# Nanobody variants against a MarR family regulator

A lysine projects from a strand of the target, a MarR family winged helix-turn-helix transcriptional regulator from Aestuariivirga, and pairs with a CDR3 glutamate of the starting nanobody. Helices supply most of the surrounding site. All structures and binding effects here are model predictions, and experiments might show otherwise.

Target: MDKNQLIFRINRVVRAIEATSGLDELDISARAILSFIGEAETEQRTLNVSDVVKGPGFGTAPTVYSRLAELEKAGWIKCTPDPRDGRAKQVLLTALARRTYAKMSSEAQKLVAAQRA

Starting nanobody: EVQLLESGGGEVQPGGSLRLSCAASGFAISTAVMSWYRQAPGKQREWVSTITIKGFTLYAESVKGRFTISRDNAKNTLYLQMSSLRAEDTAVYYCATEIPVRGGLFAGGYSEYWGQGTLVTVKP

This is the structural model for those sequences.
């Protein structure tokens, strides 16, 4: 399998999962923020709201707050008090979000395995 | 007070069908992500299916095509229609959700709620 063809097949599968889960109904910047939160979790870091506001290319603080509210209302993230600083709010993936990304990973792994066959 | 009450479990032959119900009280299920989980004897609890707030449905690979999650917002009830049942589907089935402690944006916390479970036994 051509290396270039593999990435486009992975993209197609990811888009299919976004459509079946309703993730594709989110604004593209909200999806970017969701990915940013998920990336931090893979590094065993927990973000607070301020960390997201300072994040790369997400826009102004009011825009980021609006996107976080969209994500929370739709059930993709949850905000809980930070145990290290009660004034801060942690931003975490919900079980829905984690399962959706895990499905994407599983399908990508199948495509990589099929390339070797 | 938030409560989840499952019903509809029982014994069934392989290939049979059952419909599980989860009656919710203390919140509107239309405002929450609702899930089914199951736990077979001696095994860890595993995720089965989820319905999103907007009504999208997700399934574990082991049940896809055989189980259907749905809800009736007017009755405040979550359902799991199970068909083509197999021995490995034998488990206690639970409905579950996470709900904000307070309403509005950036809630001060979330609580997990689980039902008591309903037993599904698929005869060998």
């Amino acid at each position: 399998m051509d290396k270039n063809q593999l990435i486009f097949r992975i993209n197609r599968v990811v888009r299919a999962i976004e459509a079946t889960s309703g993730l594709d109904e989110l604004d593209i910047s909200a999806r970017a923020i969701l990915s940013f939160i998920g990336e931090a979790e893979t590094e065993q870091r927990t973000l607070n709201v301020s960390d997201v506001v300072k994040g790369p290319g997400f826009g102004t603080a009011p825009t980021v707050y609006s996107r976080l509210a969209e994500l929370e209302k739709a059930g993709w993230i949850k905000c809980t008090p930070d145990p290290r600083d009660g004034r801060a709010k942690q931003v975490l993936l919900t079980a829905l979000a984690r399962r959706t990304y895990a499905k994407m990973s599983s399908e990508a792994q199948k495509l990589v395995a099929a390339q070797r066959a | 007070e938030v409560q989840l009450l499952e019903s509809g479990g029982g014994e069934v032959q392989p290939g049979g069908s059952l419909r599980l119900s989860c009656a919710a009280s203390g919140f509107a299920i239309s405002t929450a992500v609702m899930s089914w989980y199951r736990q077979a004897p001696g095994k860890q609890r595993e995720w089965v299916s989820t319905i999103t707030i907007k009504g999208f449905t997700l399934y574990a690979e082991s049940v896809k095509g055989r189980f259907t999650i749905s809800r009736d917002n007017a009755k405040n009830t979550l359902y799991l229609q199970m068909s083509s049942l197999r021995a490995e589907d034998t488990a206690v089935y639970y409905c579950a959700t996470e709900i904000p402690v307070r309403g509005g944006l950036f809630a001060g916390g979330y609580s997990e709620y689980w039902g008591q479970g309903t037993l599904v036994t698929v005869k060998p």

Numbering is sequential along each chain. Substitutions are always in the nanobody and are made on the template, the best design so far.

## Alanine 32 to glycine, glutamate 98 to tyrosine, alanine 107 to glycine

Glu98 forms the salt bridge with target Lys78, Ala107 grazes target Cys79 and Lys89, and Ala32 has no steady contact. The substitutions sharply reduce predicted affinity. No reliable pose emerges; lost charge pairing and floppier loops are both plausible causes.

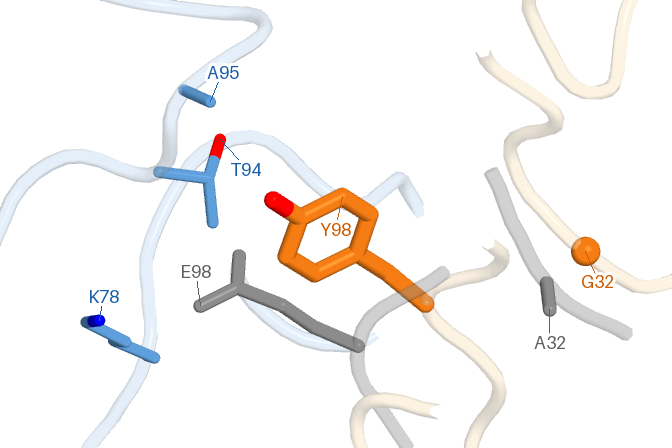
Glutamate 98 to tyrosine and alanine 32 to glycine (old gray, new orange), with target Lys78, Thr94 and Ala95 (blue). These views use one predicted model apiece and draw its polar contacts as dashes; the description keeps to bonds found in a majority of the models.

## Phenylalanine 56 to proline, glutamate 98 to aspartate, glycine 109 to lysine

In CDR2, Phe56 rests against target Ser21, Gly22 and Glu25. Glu98 pairs with target Lys78, and Gly109 skims the residues following it. Given these changes, the model expects greatly diminished binding. Placement is uncertain, but proline may distort CDR2, and aspartate has less reach.

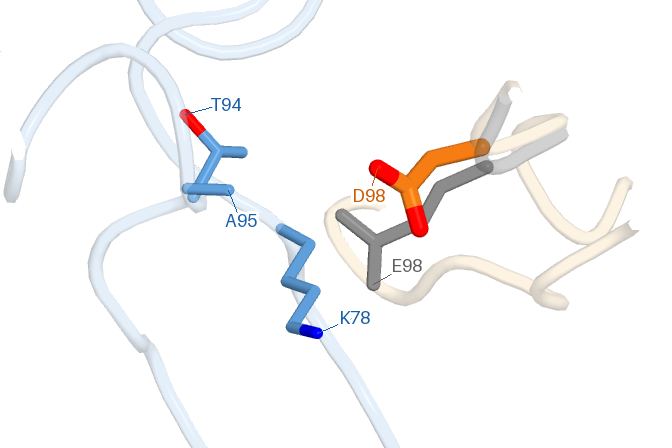
Glutamate 98 to aspartate, overlaid on the template's pose, with target Lys78, Thr94 and Ala95.

## Glutamate 98 to asparagine, leucine 105 to isoleucine

Glu98 and Leu105 contact target Lys78 and Ala69, respectively. This variant is predicted to be much the weaker binder. It has no dependable pose, possibly because neutral asparagine cannot form a salt bridge.

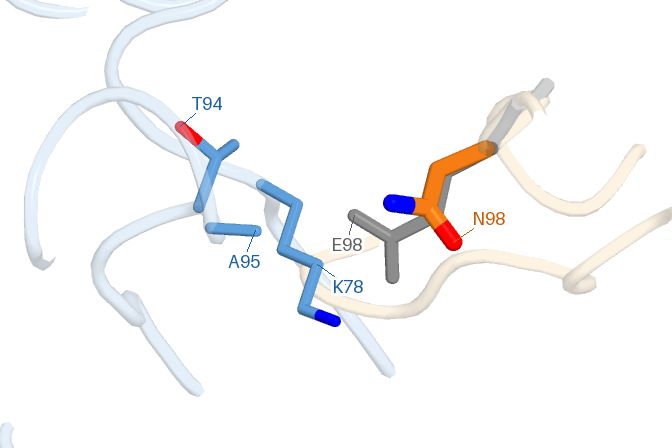
Glutamate 98 to asparagine, overlaid on the template's pose, with target Lys78, Thr94 and Ala95.

## Glutamate 98 to tryptophan, alanine 107 to histidine

Both original residues face target strands, Glu98 at Lys78 and Ala107 near Cys79 and Lys89. The substitutions greatly lower computed affinity. The binding mode is unresolved, and added bulk may compound the lost charge.

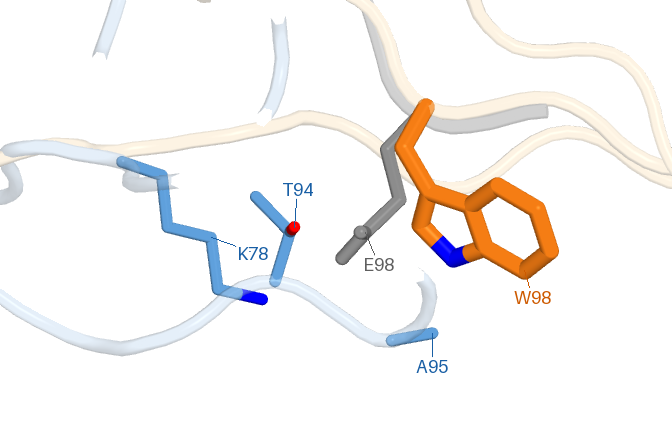
Glutamate 98 to tryptophan, overlaid on the template's pose, with target Lys78, Thr94 and Ala95.

## Leucine 58 to phenylalanine, glycine 108 to threonine

Leu58 lies against target Leu96, while Gly108 brushes target Pro81 and Lys89. The model expects far poorer binding. It cannot place the nanobody reliably, perhaps because one or both larger side chains lack room.

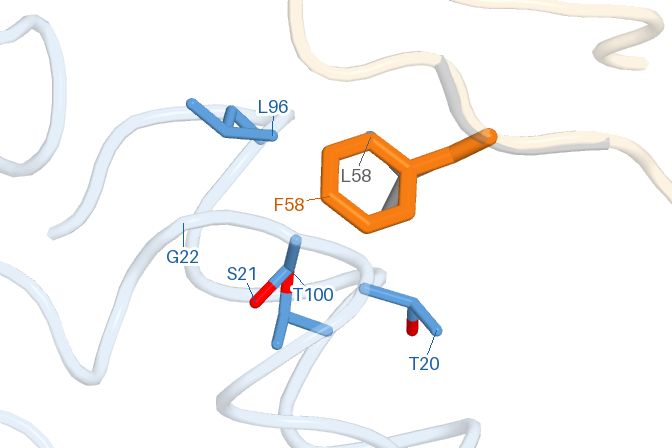
Leucine 58 to phenylalanine, overlaid on the template's pose, with target Thr20, Ser21 and Leu96.

## Lysine 54 to asparagine, phenylalanine 106 to tyrosine, tyrosine 110 to glutamate

Lys54 forms a salt bridge with target Glu25, Phe106 touches target Tyr65, and Tyr110 hydrogen-bonds to target Glu72. The variant is a far weaker binder in the model. No clear pose results, though Glu110 could plausibly repel target Glu72.

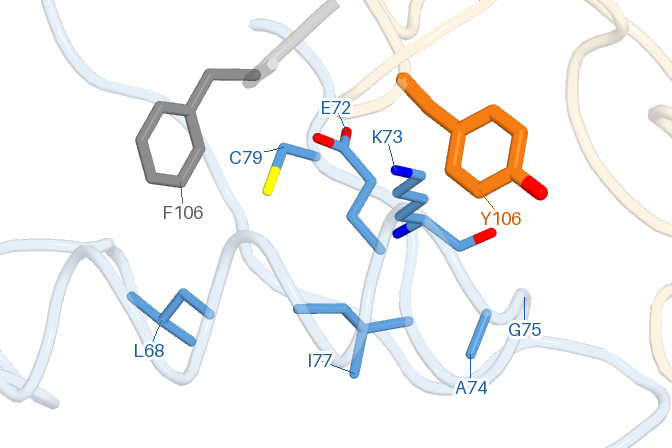
Phenylalanine 106 to tyrosine, overlaid on the template's pose, with target Leu68, Glu72 and Cys79.

## Lysine 54 to glycine, phenylalanine 56 to threonine

Lys54 and Phe56 both meet target Glu25. The substitutions cut predicted affinity steeply, so the starting design remains the template. The pose is uncertain; shrinking both side chains may leave CDR2 too little contact surface.

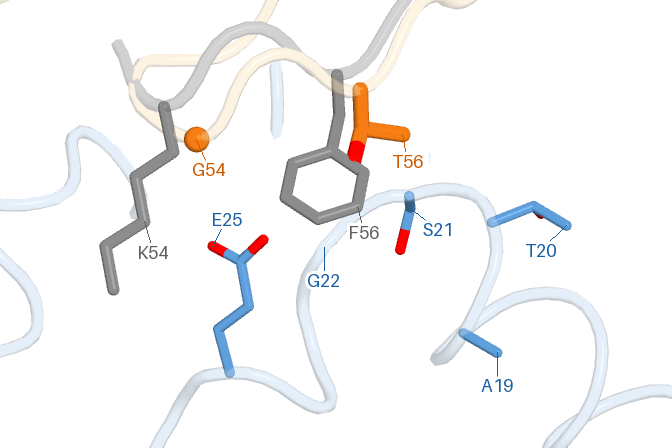
Phenylalanine 56 to threonine and lysine 54 to glycine, with target Ser21, Gly22 and Glu25.

## Lysine 54 to histidine, glycine 109 to asparagine

Lys54 pairs with target Glu25, and Gly109 skims target Cys79 through Pro81. Given these substitutions, the model expects greatly improved binding, and the variant becomes the template.

Both new residues make only glancing contact. Nanobody Leu105 and Phe106 gain packing against target Glu72 and Ala69, respectively, while nanobody Tyr110 loses its packing against Glu72. CDR3 may settle better, but these contacts hardly explain so large a gain.

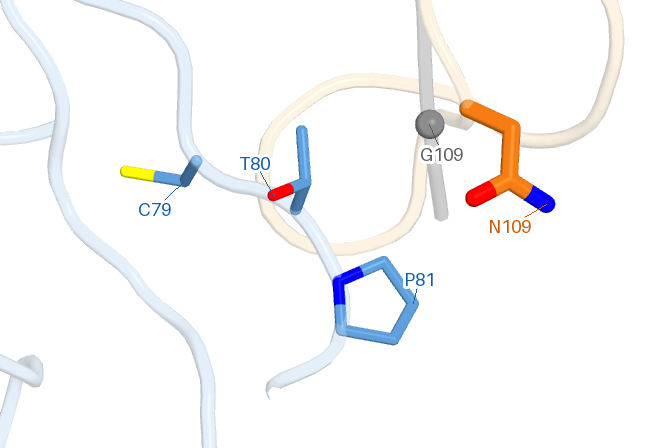
Glycine 109 to asparagine, with target Cys79, Thr80 and Pro81.

## Isoleucine 53 to proline, histidine 54 to alanine

Ile53 sits against target Ala74, and His54 grazes target Glu25 and Ala74. The variant is predicted to bind about as well as the template, which stays. Pro53 keeps the packing and Ala54 makes no steady contact, suggesting that the histidine contributes little.

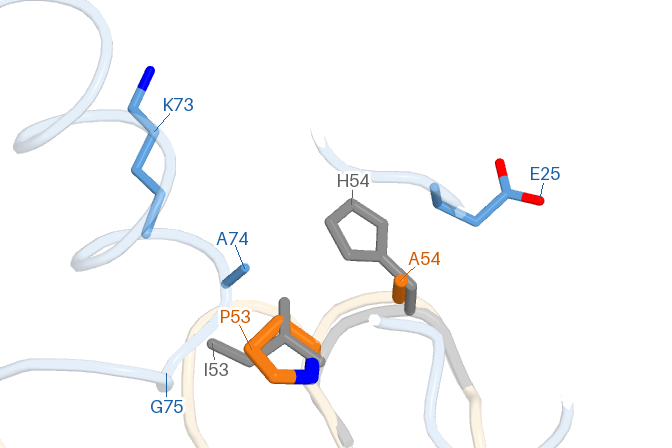
Isoleucine 53 to proline and histidine 54 to alanine, with target Glu25 and Ala74.

## Isoleucine 53 to valine, phenylalanine 56 to histidine

Ile53 touches target Ala74, and Phe56 covers target Ser21, Gly22 and Glu25. The substitutions enhance predicted affinity and are carried forward.

Val53 preserves its contact. His56 keeps the ring packing, reaches target Thr20 and hydrogen-bonds to target Glu25, while nanobody Leu58 shifts from target Leu96 to Thr20. A polar ring probably suits this acidic edge, although neither substitution is tested alone.

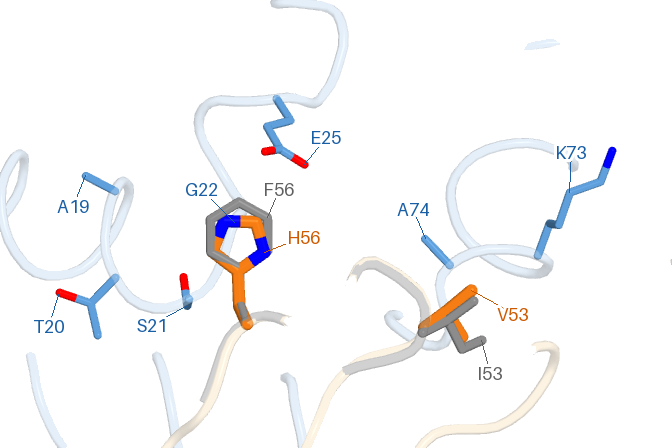
Phenylalanine 56 to histidine and isoleucine 53 to valine, with target Ser21, Glu25 and Ala74.

## Histidine 54 to lysine, phenylalanine 106 to leucine, tyrosine 110 to tryptophan

His54 brushes target Glu25, and Phe106 lies against target Leu68, Ala69 and Cys79. Tyr110 hydrogen-bonds to target Glu72 and touches Lys78. This variant is the stronger binder by prediction and becomes the template.

Trp110 keeps that hydrogen bond, spreads over target Glu72, Lys78 and Cys79, and bonds backbone to backbone with Cys79. Leu106 fits against target Leu68, Glu72 and Cys79, while Lys54 only grazes target Glu25. Nanobody Glu98 and Ala107 gain hydrogen bonds to target Ala95 and Lys89, respectively. A closer CDR3 fit is the likely reason.

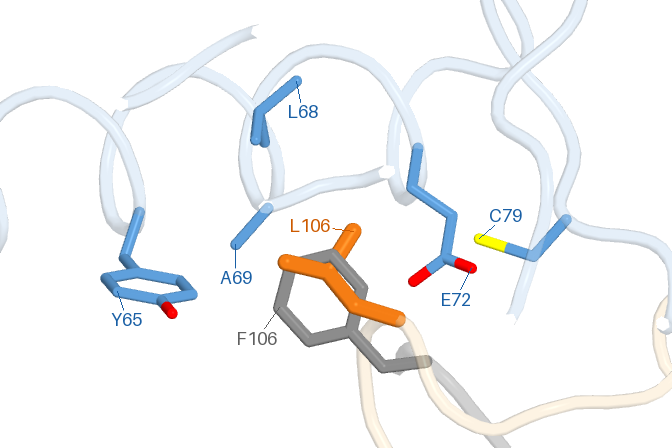
Phenylalanine 106 to leucine, with target Leu68, Glu72 and Cys79.

## Threonine 52 to arginine, leucine 106 to histidine

Thr52 meets target Leu96, and Leu106 covers the patch around target Leu68. The model expects severely diminished binding. No trustworthy pose remains; a long charged chain and a polar ring may each fit poorly against these leucines.

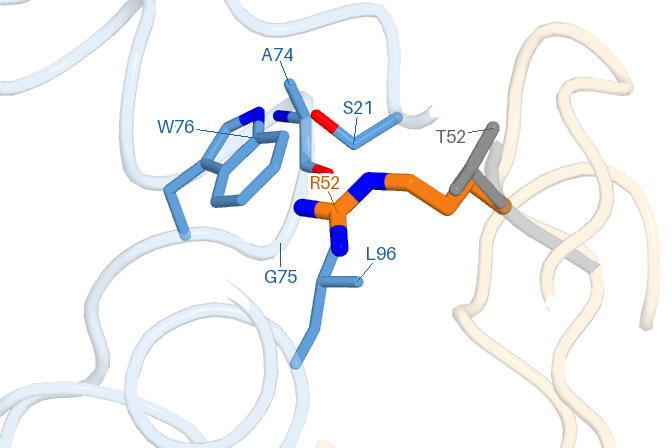
Threonine 52 to arginine, overlaid on the template's pose, with target Ser21, Trp76 and Leu96.

## Threonine 52 to asparagine, valine 53 to isoleucine, glutamate 98 to aspartate

Thr52 touches target Leu96, Val53 touches target Ala74, and Glu98 engages target Lys78, Thr94 and the Ala95 backbone. The substitutions strongly reduce modelled affinity.

Ile53 keeps its contact, but Asp98 retains only the salt bridge, suggesting that length matters alongside charge. Asn52 trades its packing for a hydrogen bond to the backbone of target Ser21, and nanobody Glu61 loses its salt bridge to target Lys103. Any of these losses could contribute.

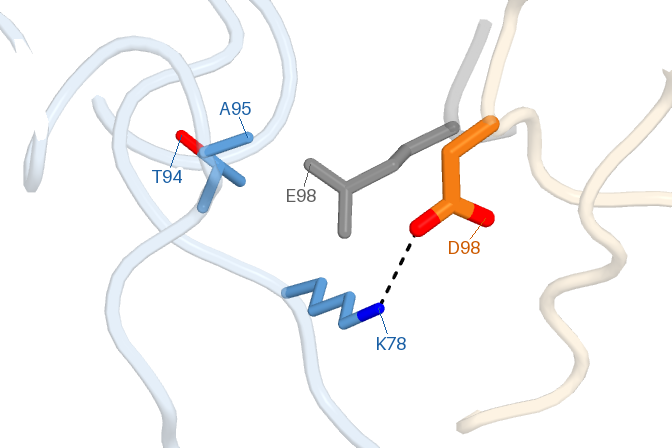
Glutamate 98 to aspartate, with target Lys78, Thr94 and Ala95.

## Leucine 105 to valine, asparagine 109 to arginine

Leu105 skims target Ala69 and Glu72, and Asn109 rests on target Pro81. Expected binding is essentially unaltered, and the template stays. Arg109 keeps the proline contact. New Val105 packing against target Ala69 may offset the backbone hydrogen bonds lost by nanobody Ala107 and Trp110.

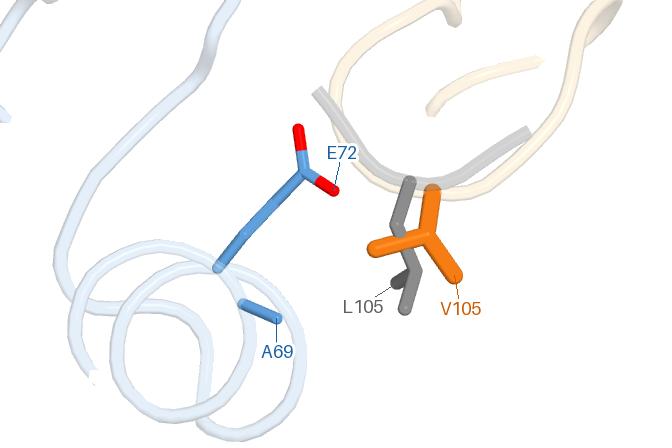
Leucine 105 to valine, with target Ala69 and Glu72.

## Leucine 58 to glutamine, leucine 105 to glutamine

Leu58 lies against target Thr20 and Ser21, while Leu105 grazes target Ala69 and Glu72. The variant is predicted to be the weaker binder. Gln105 remains marginal, and Gln58 hydrogen-bonds to target Thr100. That bond apparently cannot make up for lost packing and lost hydrogen bonds to target Arg99 and Ala95.

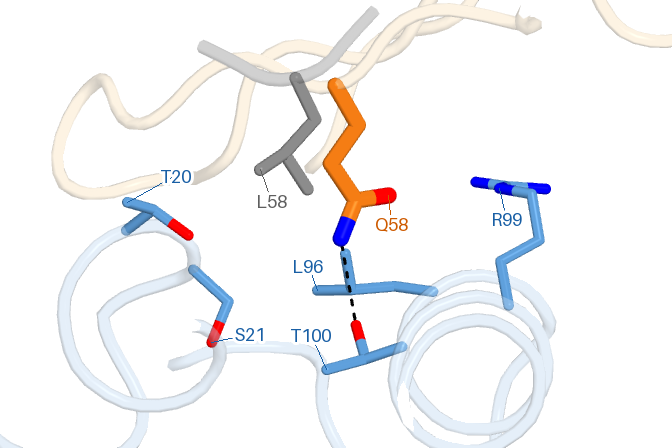
Leucine 58 to glutamine, with target Thr20, Ser21 and Thr100.

## Alanine 107 to glycine, asparagine 109 to glutamate, serine 111 to lysine

The Ala107 backbone hydrogen-bonds to target Lys89, Asn109 touches target Pro81, and Ser111 has no lasting contact. The substitutions are roughly neutral for predicted affinity and are not kept.

Gly107 bonds to the backbone of target Cys79, Glu109 grazes target Thr80, and Lys111 stays free. Added packing elsewhere may balance lost hydrogen bonds to target Glu72 and Ala95.

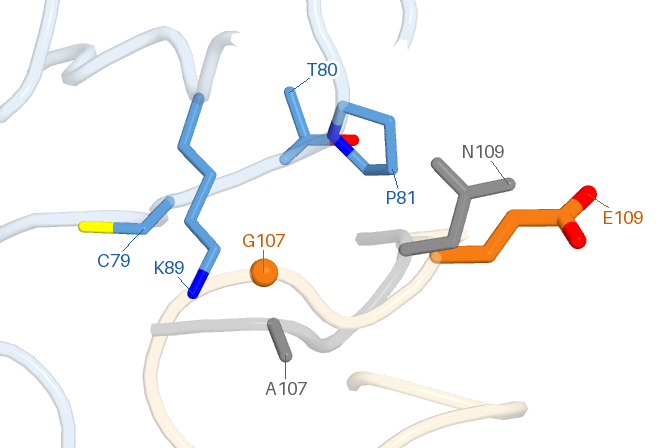
Alanine 107 to glycine and asparagine 109 to glutamate, with target Cys79, Thr80, Pro81 and Lys89.

## What the target wants from a binder

The best design carries Val53, His56, Leu106, Asn109 and Trp110, and is predicted to bind far better than the start.

Final nanobody: EVQLLESGGGEVQPGGSLRLSCAASGFAISTAVMSWYRQAPGKQREWVSTITVKGHTLYAESVKGRFTISRDNAKNTLYLQMSSLRAEDTAVYYCATEIPVRGGLLAGNWSEYWGQGTLVTVKP

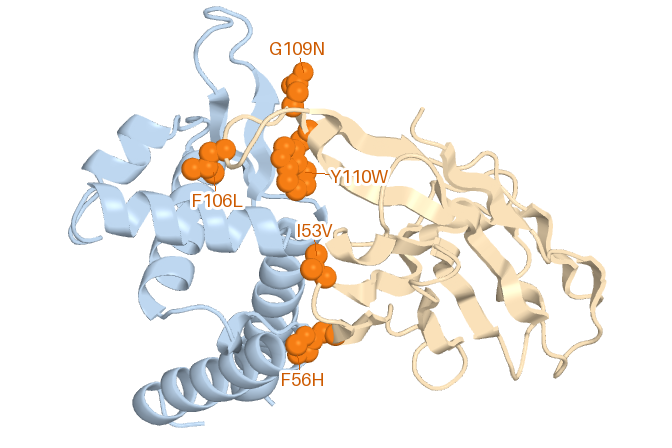
The final complex, with the target pale blue, the nanobody pale orange and side chains that differ from the start as orange spheres.

In CDR3, the predictions favor glutamate at 98, long enough to reach both target Lys78 and the Ala95 backbone. They also favor a hydrophobic residue at 106, against target Leu68 and Cys79, and a large aromatic at 110 that can donate a hydrogen bond to target Glu72.

In CDR2, they favor compact threonine at 52 beside target Leu96, a hydrogen-bonding ring at 56 for target Glu25, and leucine at 58. The framework also contributes, with Tyr37 and Trp47 engaging target Arg99 and Glu61 pairing with target Lys103.

Nanobody positions 53, 54, 105 and 109 tolerate several side chains. Although every variant combines substitutions, the predictions argue against shortening or neutralizing Glu98, removing the ring at 56, placing an acid at 110, or adding bulk at 52 and 58.